# Sequence changes in a nanobody against a GAD-related domain-containing protein

Target, a GAD-related domain-containing protein: MIEIPDFVPAGPVEPEVIDEYRDRVPAELIEYWEHYGYGTFASGFVRFINPREYEQAIGGCIGKVTGAGIAVPIMTTGFADLIAWEGDDGLAAVIFREHRIRGLGPTLNTFMNLAIQAGPKHLSRVLAYDLFPAGVEPLGQPELEESLVFTPFPAAGGPGTVESLRKRTTIGAIQVADYLLGPVLH

Starting nanobody, numbered sequentially rather than by an antibody scheme: DVQLVESGGGLVQAGGSLRVSCAASGRTFIVITMGWFRQAPGKEREFVAAINLSDGSTYYADSVKGRFTISRDSAKNTVYLQMNSLKPEDTAVYYCAASVFFNPRLVRRESYYFYWGQGTQVTVSS

Computed backbone of the complex, before any changes:
């Protein structure tokens, strides 16, 4: 586990959630949950979220990502991307706004090291982080349950510009993307 | 996509009543929750009322509870806000809003609603 210098806590992870997900998520995530809880980091761009809440609400919005089926949602981004644990296949970003999947490396530790040590440069390259601070200026920092959402979605022909960002609930944004574009497939 | 159009705003005396309407068109089958927000001059937009179109459950801001009633006509994709016992502080632009899911914890948040109308002015004179 590496130190998260700008973590903003949003509450402890419930013991029953830890027990339910212990064997379904990376072991390193349990250490982060016990030390930090739910919350935001990387200038609010990356979020530790409740996997039970997300599986219940948006599990059907992800098609077959890799052979064995749907992955466990463990983090989100401030653009309503879902970061999912795929077991032996590692981490992947489900980028609903672009209707595609991007691999994020073999382990949670690889992702965390890149996201914190390389920081904005890495996140900008893989998840378009460089647009996020500019969106925060007029719209305010989104809370744990909120994201800045390109409207219309780029995958639906939207411009993908800072001016097109709107503050929305993350789960709602994923569900709207699913209604408009269908599930994200591999 | 989904378009929302409000109507029925106007000028009314304090103590009076007014009904505003919101007509949804386009891909209305995806709309699960509809609500009303209002914005008075110089103030932030605030929640007024919401309705779950599936089961008819209703939600109200404390400031309007007992005076305002939200209702639906699913055959026409129209939602109504009946406003009774109106006060000068109810003066605002009233906005219709819609969301594609239902969560009672989130229905009062602006960020919960993905589709918005242009607004209709309601003015309550003393």
């Amino acid at each position: 586990m590496i130190e998260i210098p700008d973590f903003v806590p949003a509450g402890p992870v419930e013991p029953e959630v830890i027990d339910e997900y212990r064997d379904r998520v990376p072991a390193e995530l349990i250490e982060y949950w016990e030390h930090y809880g739910y919350g935001t980091f990387a200038s609010g761009f990356v979020r530790f979220i409740n996997p039970r809440e997300y599986e219940q609400a948006i599990g059907g919005c992800i098609g077959k990502v890799t052979g064995a089926g749907i992955a466990v949602p463990i983090m989100t981004t401030g653009f309503a991307d879902l970061i999912a644990w795929e077991g032996d296949d590692g981490l992947a970003a489900v980028i609903f706004r672009e209707h595609r999947i991007r691999g994020l490396g073999p382990t949670l530790n690889t992702f965390m090291n890149l996201a914190i040590q390389a920081g904005p440069k890495h996140l900008s390259r893989v998840l378009a982080y460089d647009l996020f601070p500019a969106g925060v200026e007029p719209l305010g920092q989104p809370e744990l349950e909120e994201s800045l959402v390109f409207t219309p979605f780029p995958a639906a022909g939207g411009p993908g510009t800072v001016e097109s960002l709107r503050k929305r609930t993350t789960i709602g944004a994923i569900q709207v993307a699913d209604y408009l574009l269908g599930p994200v497939l591999h | 996509d989904v378009q929302l159009v409000e109507s029925g705003g106007g000028l009314v005396q304090a103590g009076g009543s007014l009904r505003v309407s919101c007509a949804a068109s386009g891909r209305t089958f995806i709309v699960i929750t509809m609500g009303w927000f209002r914005q008075a001059p110089g103030k932030e937009r605030e929640f007024v009322a919401a309705i779950n179109l599936s089961d008819g459950s209703t939600y109200y801001a404390d400031s309007v509870k007992g005076r305002f009633t939200i209702s639906r006509d699913s055959a026409k994709n129209t939602v109504y806000l009946q406003m009774n016992s109106l006060k000068p502080e109810d003066t605002a632009v009233y906005y219709c809003a819609a969301s594609v899911f239902f969560n009672p914890r989130l229905v009062r948040r602006e960020s919960y609603y993905f589709y918005w109308g242009q607004g209709t002015q309601v003015t309550v004179s003393s």

All structures and effects on binding were inferred from computational predictions, not measured.

## 1. R109L/Y113S

The binder carrying R109L/Y113S was predicted to bind far less well than the starting design. Binder Arg109 had formed salt bridges with target Glu143 and Glu145, and the Tyr113 backbone had hydrogen-bonded to target Arg168. The mutant had no reliable pose. Lost charge pairing may have contributed, but the swaps were not separated.

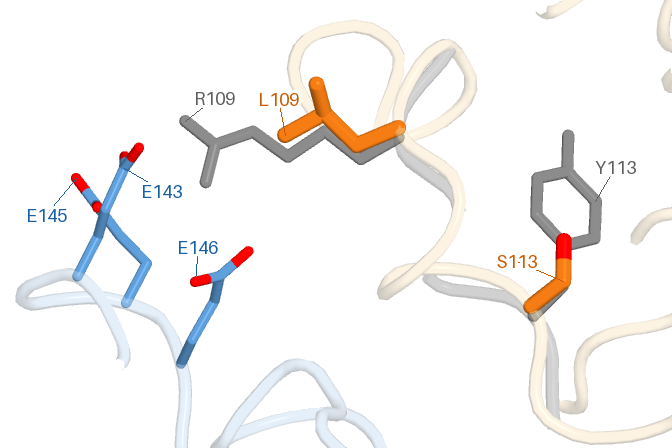
R109L/Y113S laid onto the earlier pose near target Glu143, Glu145 and Glu146, with old side chains gray, new ones orange and target residues blue. Throughout, dashed lines are the polar contacts of just the one model drawn; the discussion ignores those that don't recur across predictions.

## 2. Y113D

Y113D sharply lowered predicted affinity. Binder Tyr113, in CDR3, had bonded to target Arg168 through its backbone, which aspartate could also do, yet the mutant could not be placed with confidence. This suggested that losing the ring or adding a negative charge was harmful.

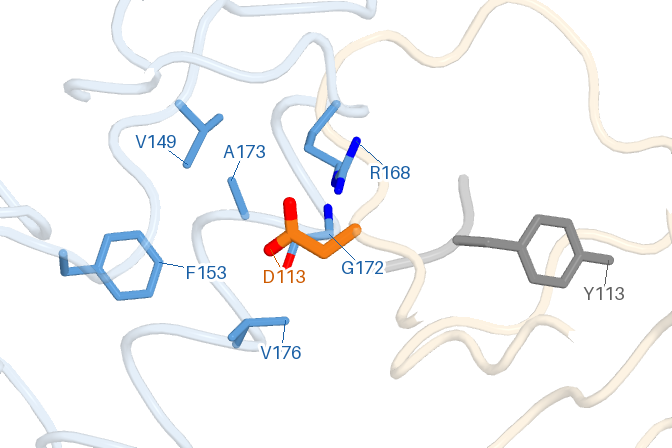
Y113D laid onto the earlier pose near target Phe153, Arg168 and Val176.

## 3. Y112F

The Y112F mutant's predicted affinity increased, making it the current lead. In CDR3, Tyr112 had only grazed target Thr169, whereas Phe112 packed against it. Removing the hydroxyl may have let the ring settle closer.

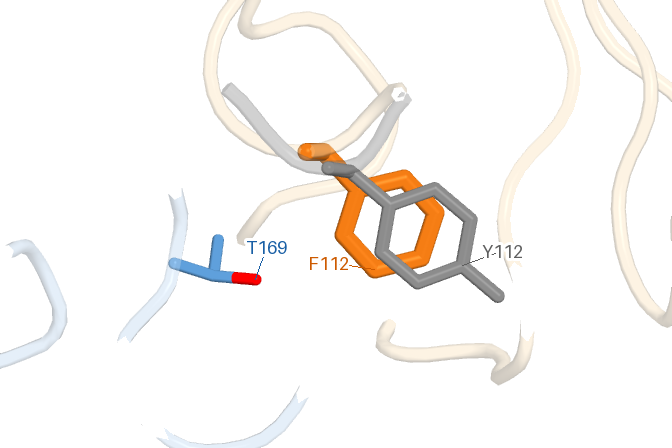
Y112F beside target Thr169.

## 4. F101Y

Against the current lead, modelled binding with F101Y was far stronger, and the swap was carried forward with Y112F. Binder Phe101 had rested on Ile171 and Gly172 in a target helix. Tyr101 kept that packing and added a hydrogen bond to target Thr169, the likely source of the gain.

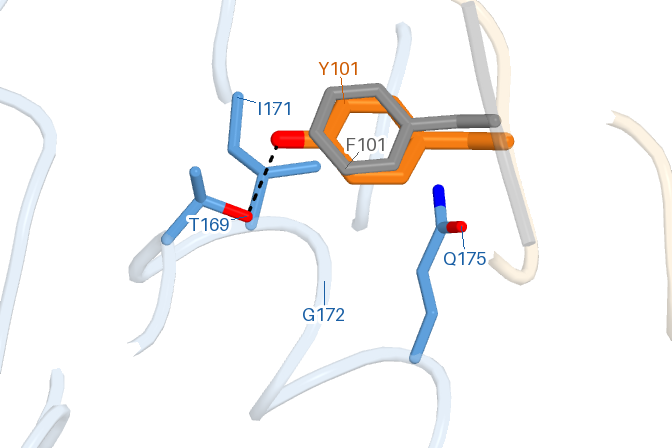
F101Y with target Thr169, Ile171, Gly172 and Gln175.

## 5. R109H/S111Q

Predicted engagement of the target waned greatly with R109H/S111Q. In the current lead, Arg109 paired with target Glu143 and Glu146, while Ser111 hydrogen-bonded to target Glu146. No dependable pose emerged. Histidine is shorter than arginine and mostly neutral, and glutamine is bulkier than serine, so either swap could have been responsible.

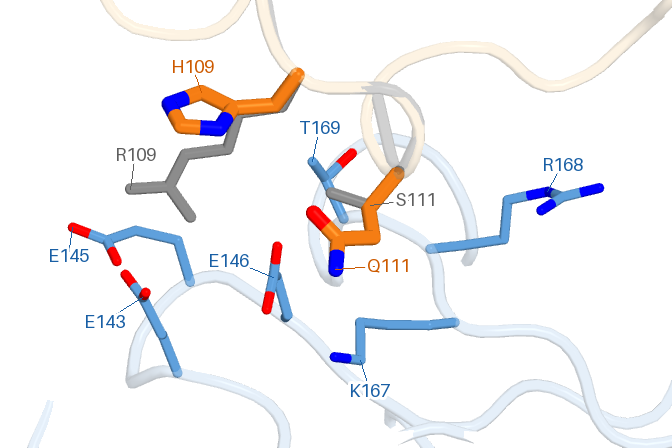
R109H/S111Q laid onto the earlier pose near target Glu143, Glu146 and Thr169.

## 6. L106D

Given L106D, binding was expected to diminish. In CDR3, Leu106 had packed against target Glu145. Asp106 lay against target Thr169 instead, and binder Tyr101 gained contact with target Gln175. Repulsion from the glutamate may have displaced the new carboxylate.

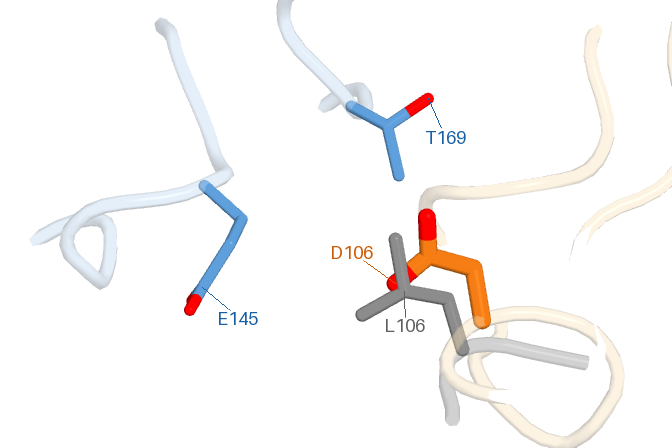
L106D with target Glu145 and Thr169.

## 7. Y101S/S111D

The binder carrying Y101S/S111D fell far short of the current lead in predicted binding. Its placement was uncertain. One swap removed the ring covering target Ile171 and Gly172, and the other put an acid where serine had bonded to target Glu146. Both were plausible causes.

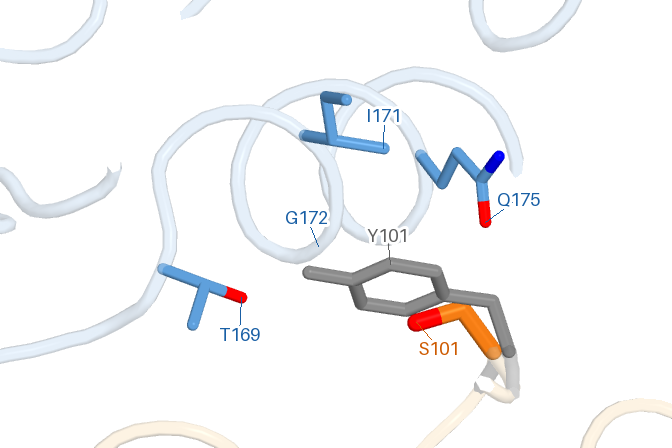
Y101S laid onto the earlier pose near target Thr169, Ile171 and Gly172.

## 8. V100M

V100M greatly reduced predicted affinity. Binder Val100 had fitted against target Gly172, Val176 and Tyr179, whereas Met100 exchanged Gly172 for Gln175. Binder Arg27 and Tyr101 gained contacts, but the Tyr113 backbone lost its bond to target Arg168. The longer side chain may have shifted CDR3 on the helix.

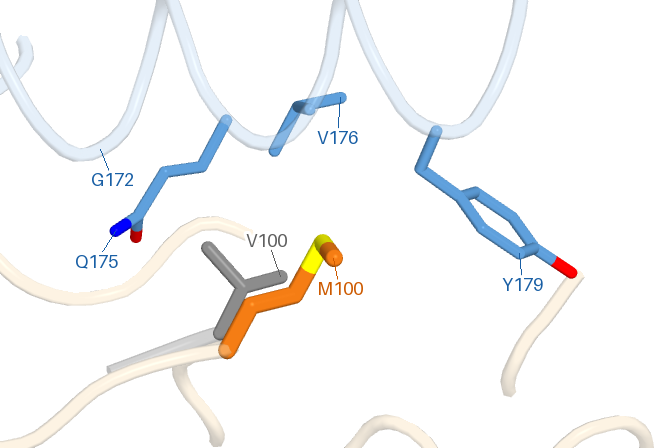
V100M with target Gly172, Gln175, Val176 and Tyr179.

## 9. S111G

The S111G mutant's computed affinity decreased steeply. Binder Ser111 had hydrogen-bonded to target Glu146, nestled against Lys167 and Arg168, and paired backbone to backbone with Thr169. Glycine gave no trustworthy pose, possibly because it removed the hydroxyl and loosened the loop.

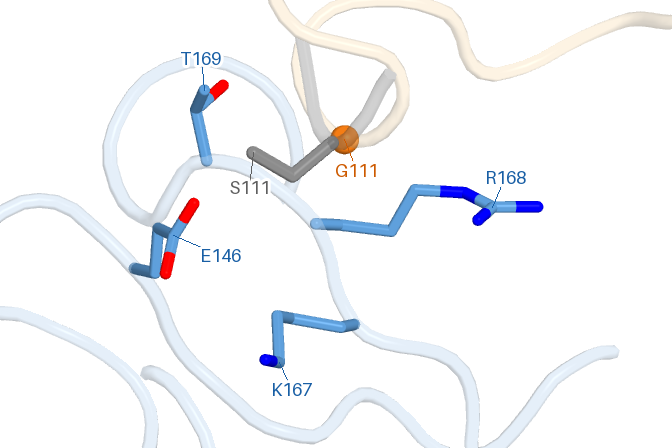
S111G with target Glu146, Lys167, Arg168 and Thr169.

## 10. R109N/F114D

Relative to the current lead, predicted binding with R109N/F114D was far weaker. The swaps removed both the charge facing the target's glutamates and the ring lying against target Arg168, Gly172, Ala173 and Val176. The complex was not confidently modelled, and the loss could not be assigned to either swap.

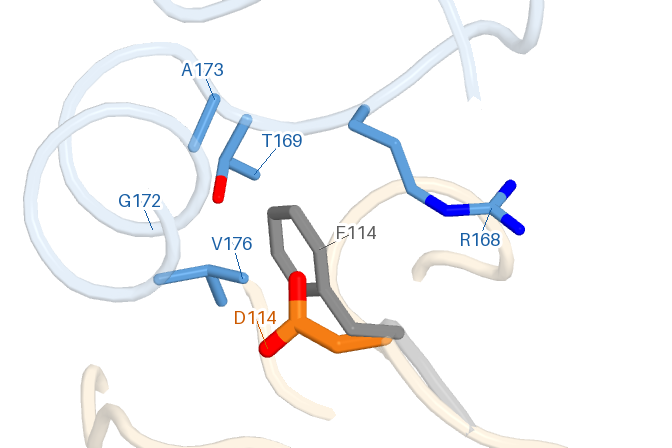
F114D laid onto the earlier pose near target Arg168, Ala173 and Val176.

## 11. R27F/F114Y

Predicted engagement persisted about unchanged with R27F/F114Y, and the current lead was retained. In CDR1, Arg27 had bonded to the backbone of target Tyr179, whereas Phe27 leaned on target Leu180. Binder Tyr114 reached target Phe153 and left Gly172. Binder Tyr115 gained packing with target Val176, while Leu106 lost it with target Glu145. Gains and losses may have cancelled.

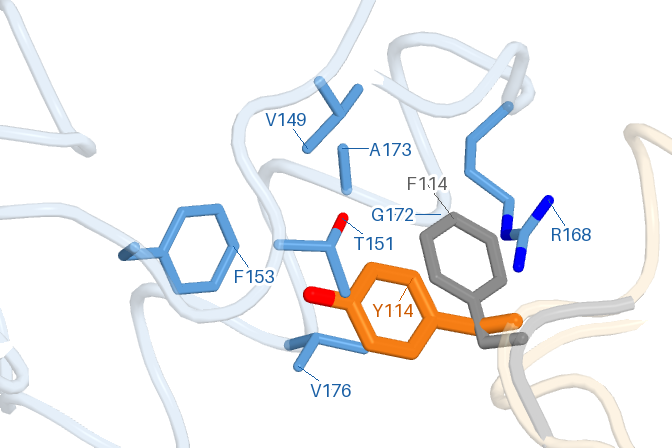
F114Y with target Phe153, Arg168, Ala173 and Val176.

## 12. L106N/Y113S

With L106N/Y113S, greatly diminished binding was expected. Binder Leu106 had touched target Glu145, and the Tyr113 backbone had bonded to target Arg168, but the mutant lacked a reliable pose for comparison. The result fitted a need for the Tyr113 ring without isolating it.

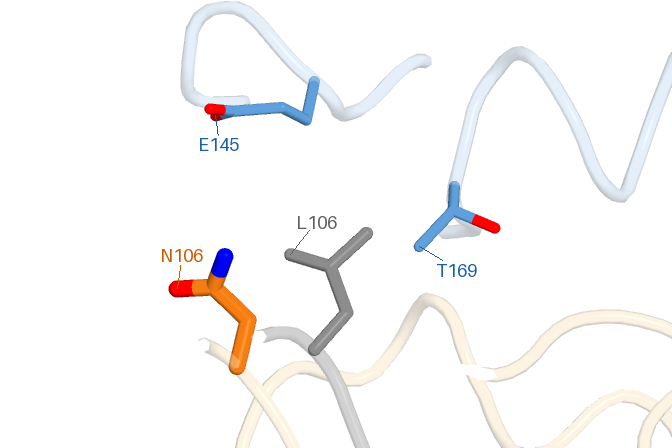
L106N laid onto the earlier pose near target Glu145 and Thr169.

## 13. F114V

The binder carrying F114V underperformed the current lead by a wide margin in predicted binding. Val114 still met target Arg168 and Val176 but no longer reached Gly172 or Ala173, and binder Tyr113 lost its backbone bond. A small hydrophobic side chain apparently could not replace the ring.

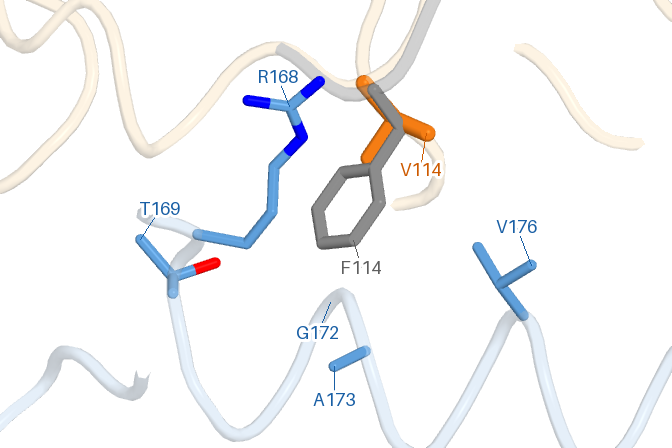
F114V with target Arg168, Gly172, Ala173 and Val176.

## 14. V100D/Y115L

V100D/Y115L cut predicted affinity severely. Binder Val100 had sat against the target helix, while Tyr115 had only brushed target Val176. No convincing pose was found. A charge facing this largely nonpolar surface was a plausible cause, although Y115L could also have contributed.

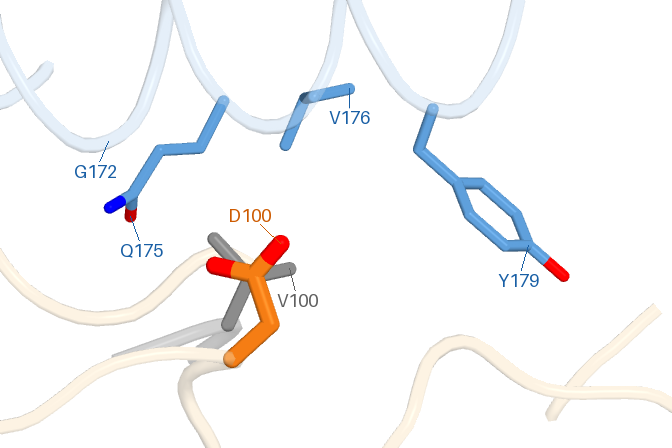
V100D with target Gly172, Val176 and Tyr179.

## 15. L106Q

The L106Q mutant's predicted affinity decreased. Whereas binder Leu106 had packed against target Glu145, Gln106 barely reached it or target Thr169. Since both neutral glutamine and aspartate fared worse, leucine's shape or nonpolar character probably mattered beyond any charge effect.

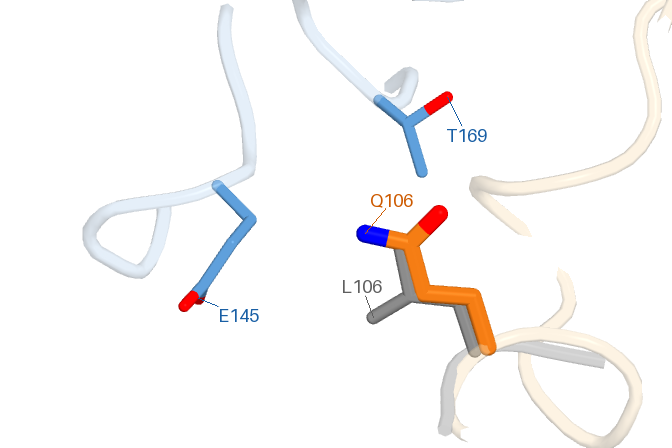
L106Q with target Glu145 and Thr169.

## 16. S111R

Compared with the current lead, modelled binding with S111R was far weaker. The binder adopted a different pose, in which Arg111 formed a salt bridge with target Glu86, lay against target Ile101 and Arg102, and made a backbone bond with target Gly103. Arginine was probably too large for the space serine had occupied beside target Glu146.

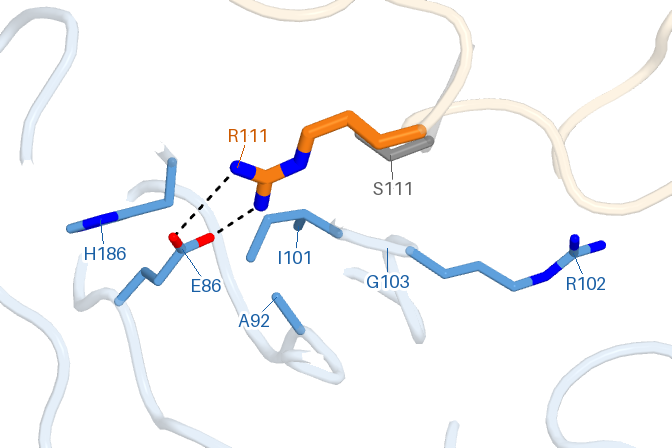
S111R, with the old binder laid onto the new pose, near target Glu86, Ile101, Arg102 and Gly103.

## 17. Y113T

Predicted engagement waned with Y113T, though less than it had with aspartate. Binder Thr113 kept the backbone bond to target Arg168, so the contacts did not explain the decline. Tyrosine may have supported the shape of CDR3.

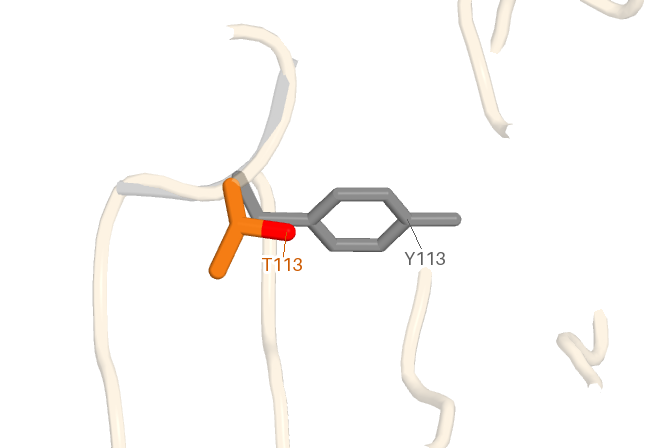
Y113T, with no target residue close enough to be drawn.

## 18. N103D/F114Y

Given N103D/F114Y, improved binding was expected, and both swaps were kept. Binder Tyr114 exchanged target Gly172 for Phe153 and added a backbone hydrogen bond to Arg168, while binder Tyr115 packed against target Val176. Binder Asn103 had scarcely touched target Glu53, and Asp103 brought a like charge near it, which is normally unfavorable. The contacts pointed toward Tyr114, but neither swap was tested alone.

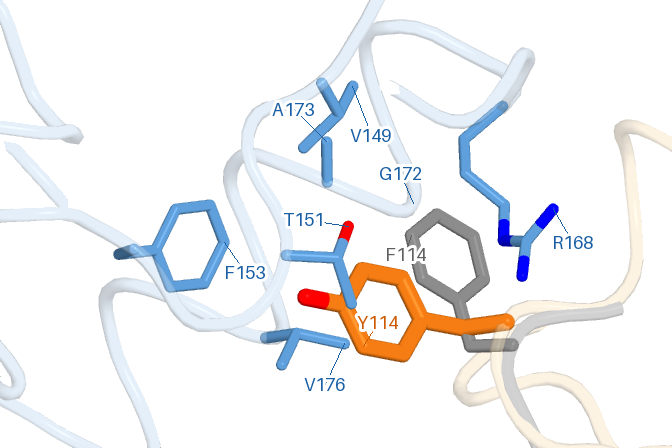
F114Y with target Phe153, Arg168, Ala173 and Val176.

## Final design and target preferences

The best design carried F101Y/N103D/Y112F/F114Y and was predicted to bind far better than the starting nanobody, with a confidently modelled interface.

Final sequence: DVQLVESGGGLVQAGGSLRVSCAASGRTFIVITMGWFRQAPGKEREFVAAINLSDGSTYYADSVKGRFTISRDSAKNTVYLQMNSLKPEDTAVYYCAASVYFDPRLVRRESFYYYWGQGTQVTVSS

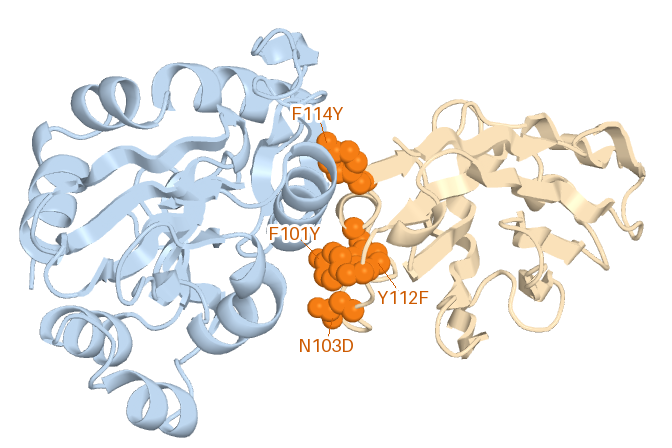
The final complex, with the target pale blue, the binder pale orange and side chains that differ from the start as orange spheres.

The predictions favored an interface carried mainly by CDR3. Against the target helix spanning Ile171 to Leu180, they favored a compact valine at binder position 100, a tyrosine at 101 able to bond to target Thr169, and an aromatic ring at 114. Near the target's acidic Glu143, Glu145 and Glu146, they favored binder Leu106 and the small, hydrogen-bonding Ser111. Positively charged Arg109 also appeared useful, although it was only replaced alongside other swaps. Phenylalanine was preferred at binder position 112 and tyrosine at 113.

The predictions disfavored a longer side chain at binder position 100, polar replacements at 106, glycine or arginine at 111, and loss of the ring at 113 or 114. Every mutant that introduced aspartate at 100, 106, 111, 113 or 114 lost predicted affinity, some with a second swap present. Only at 103, together with F114Y, was a new acid accommodated.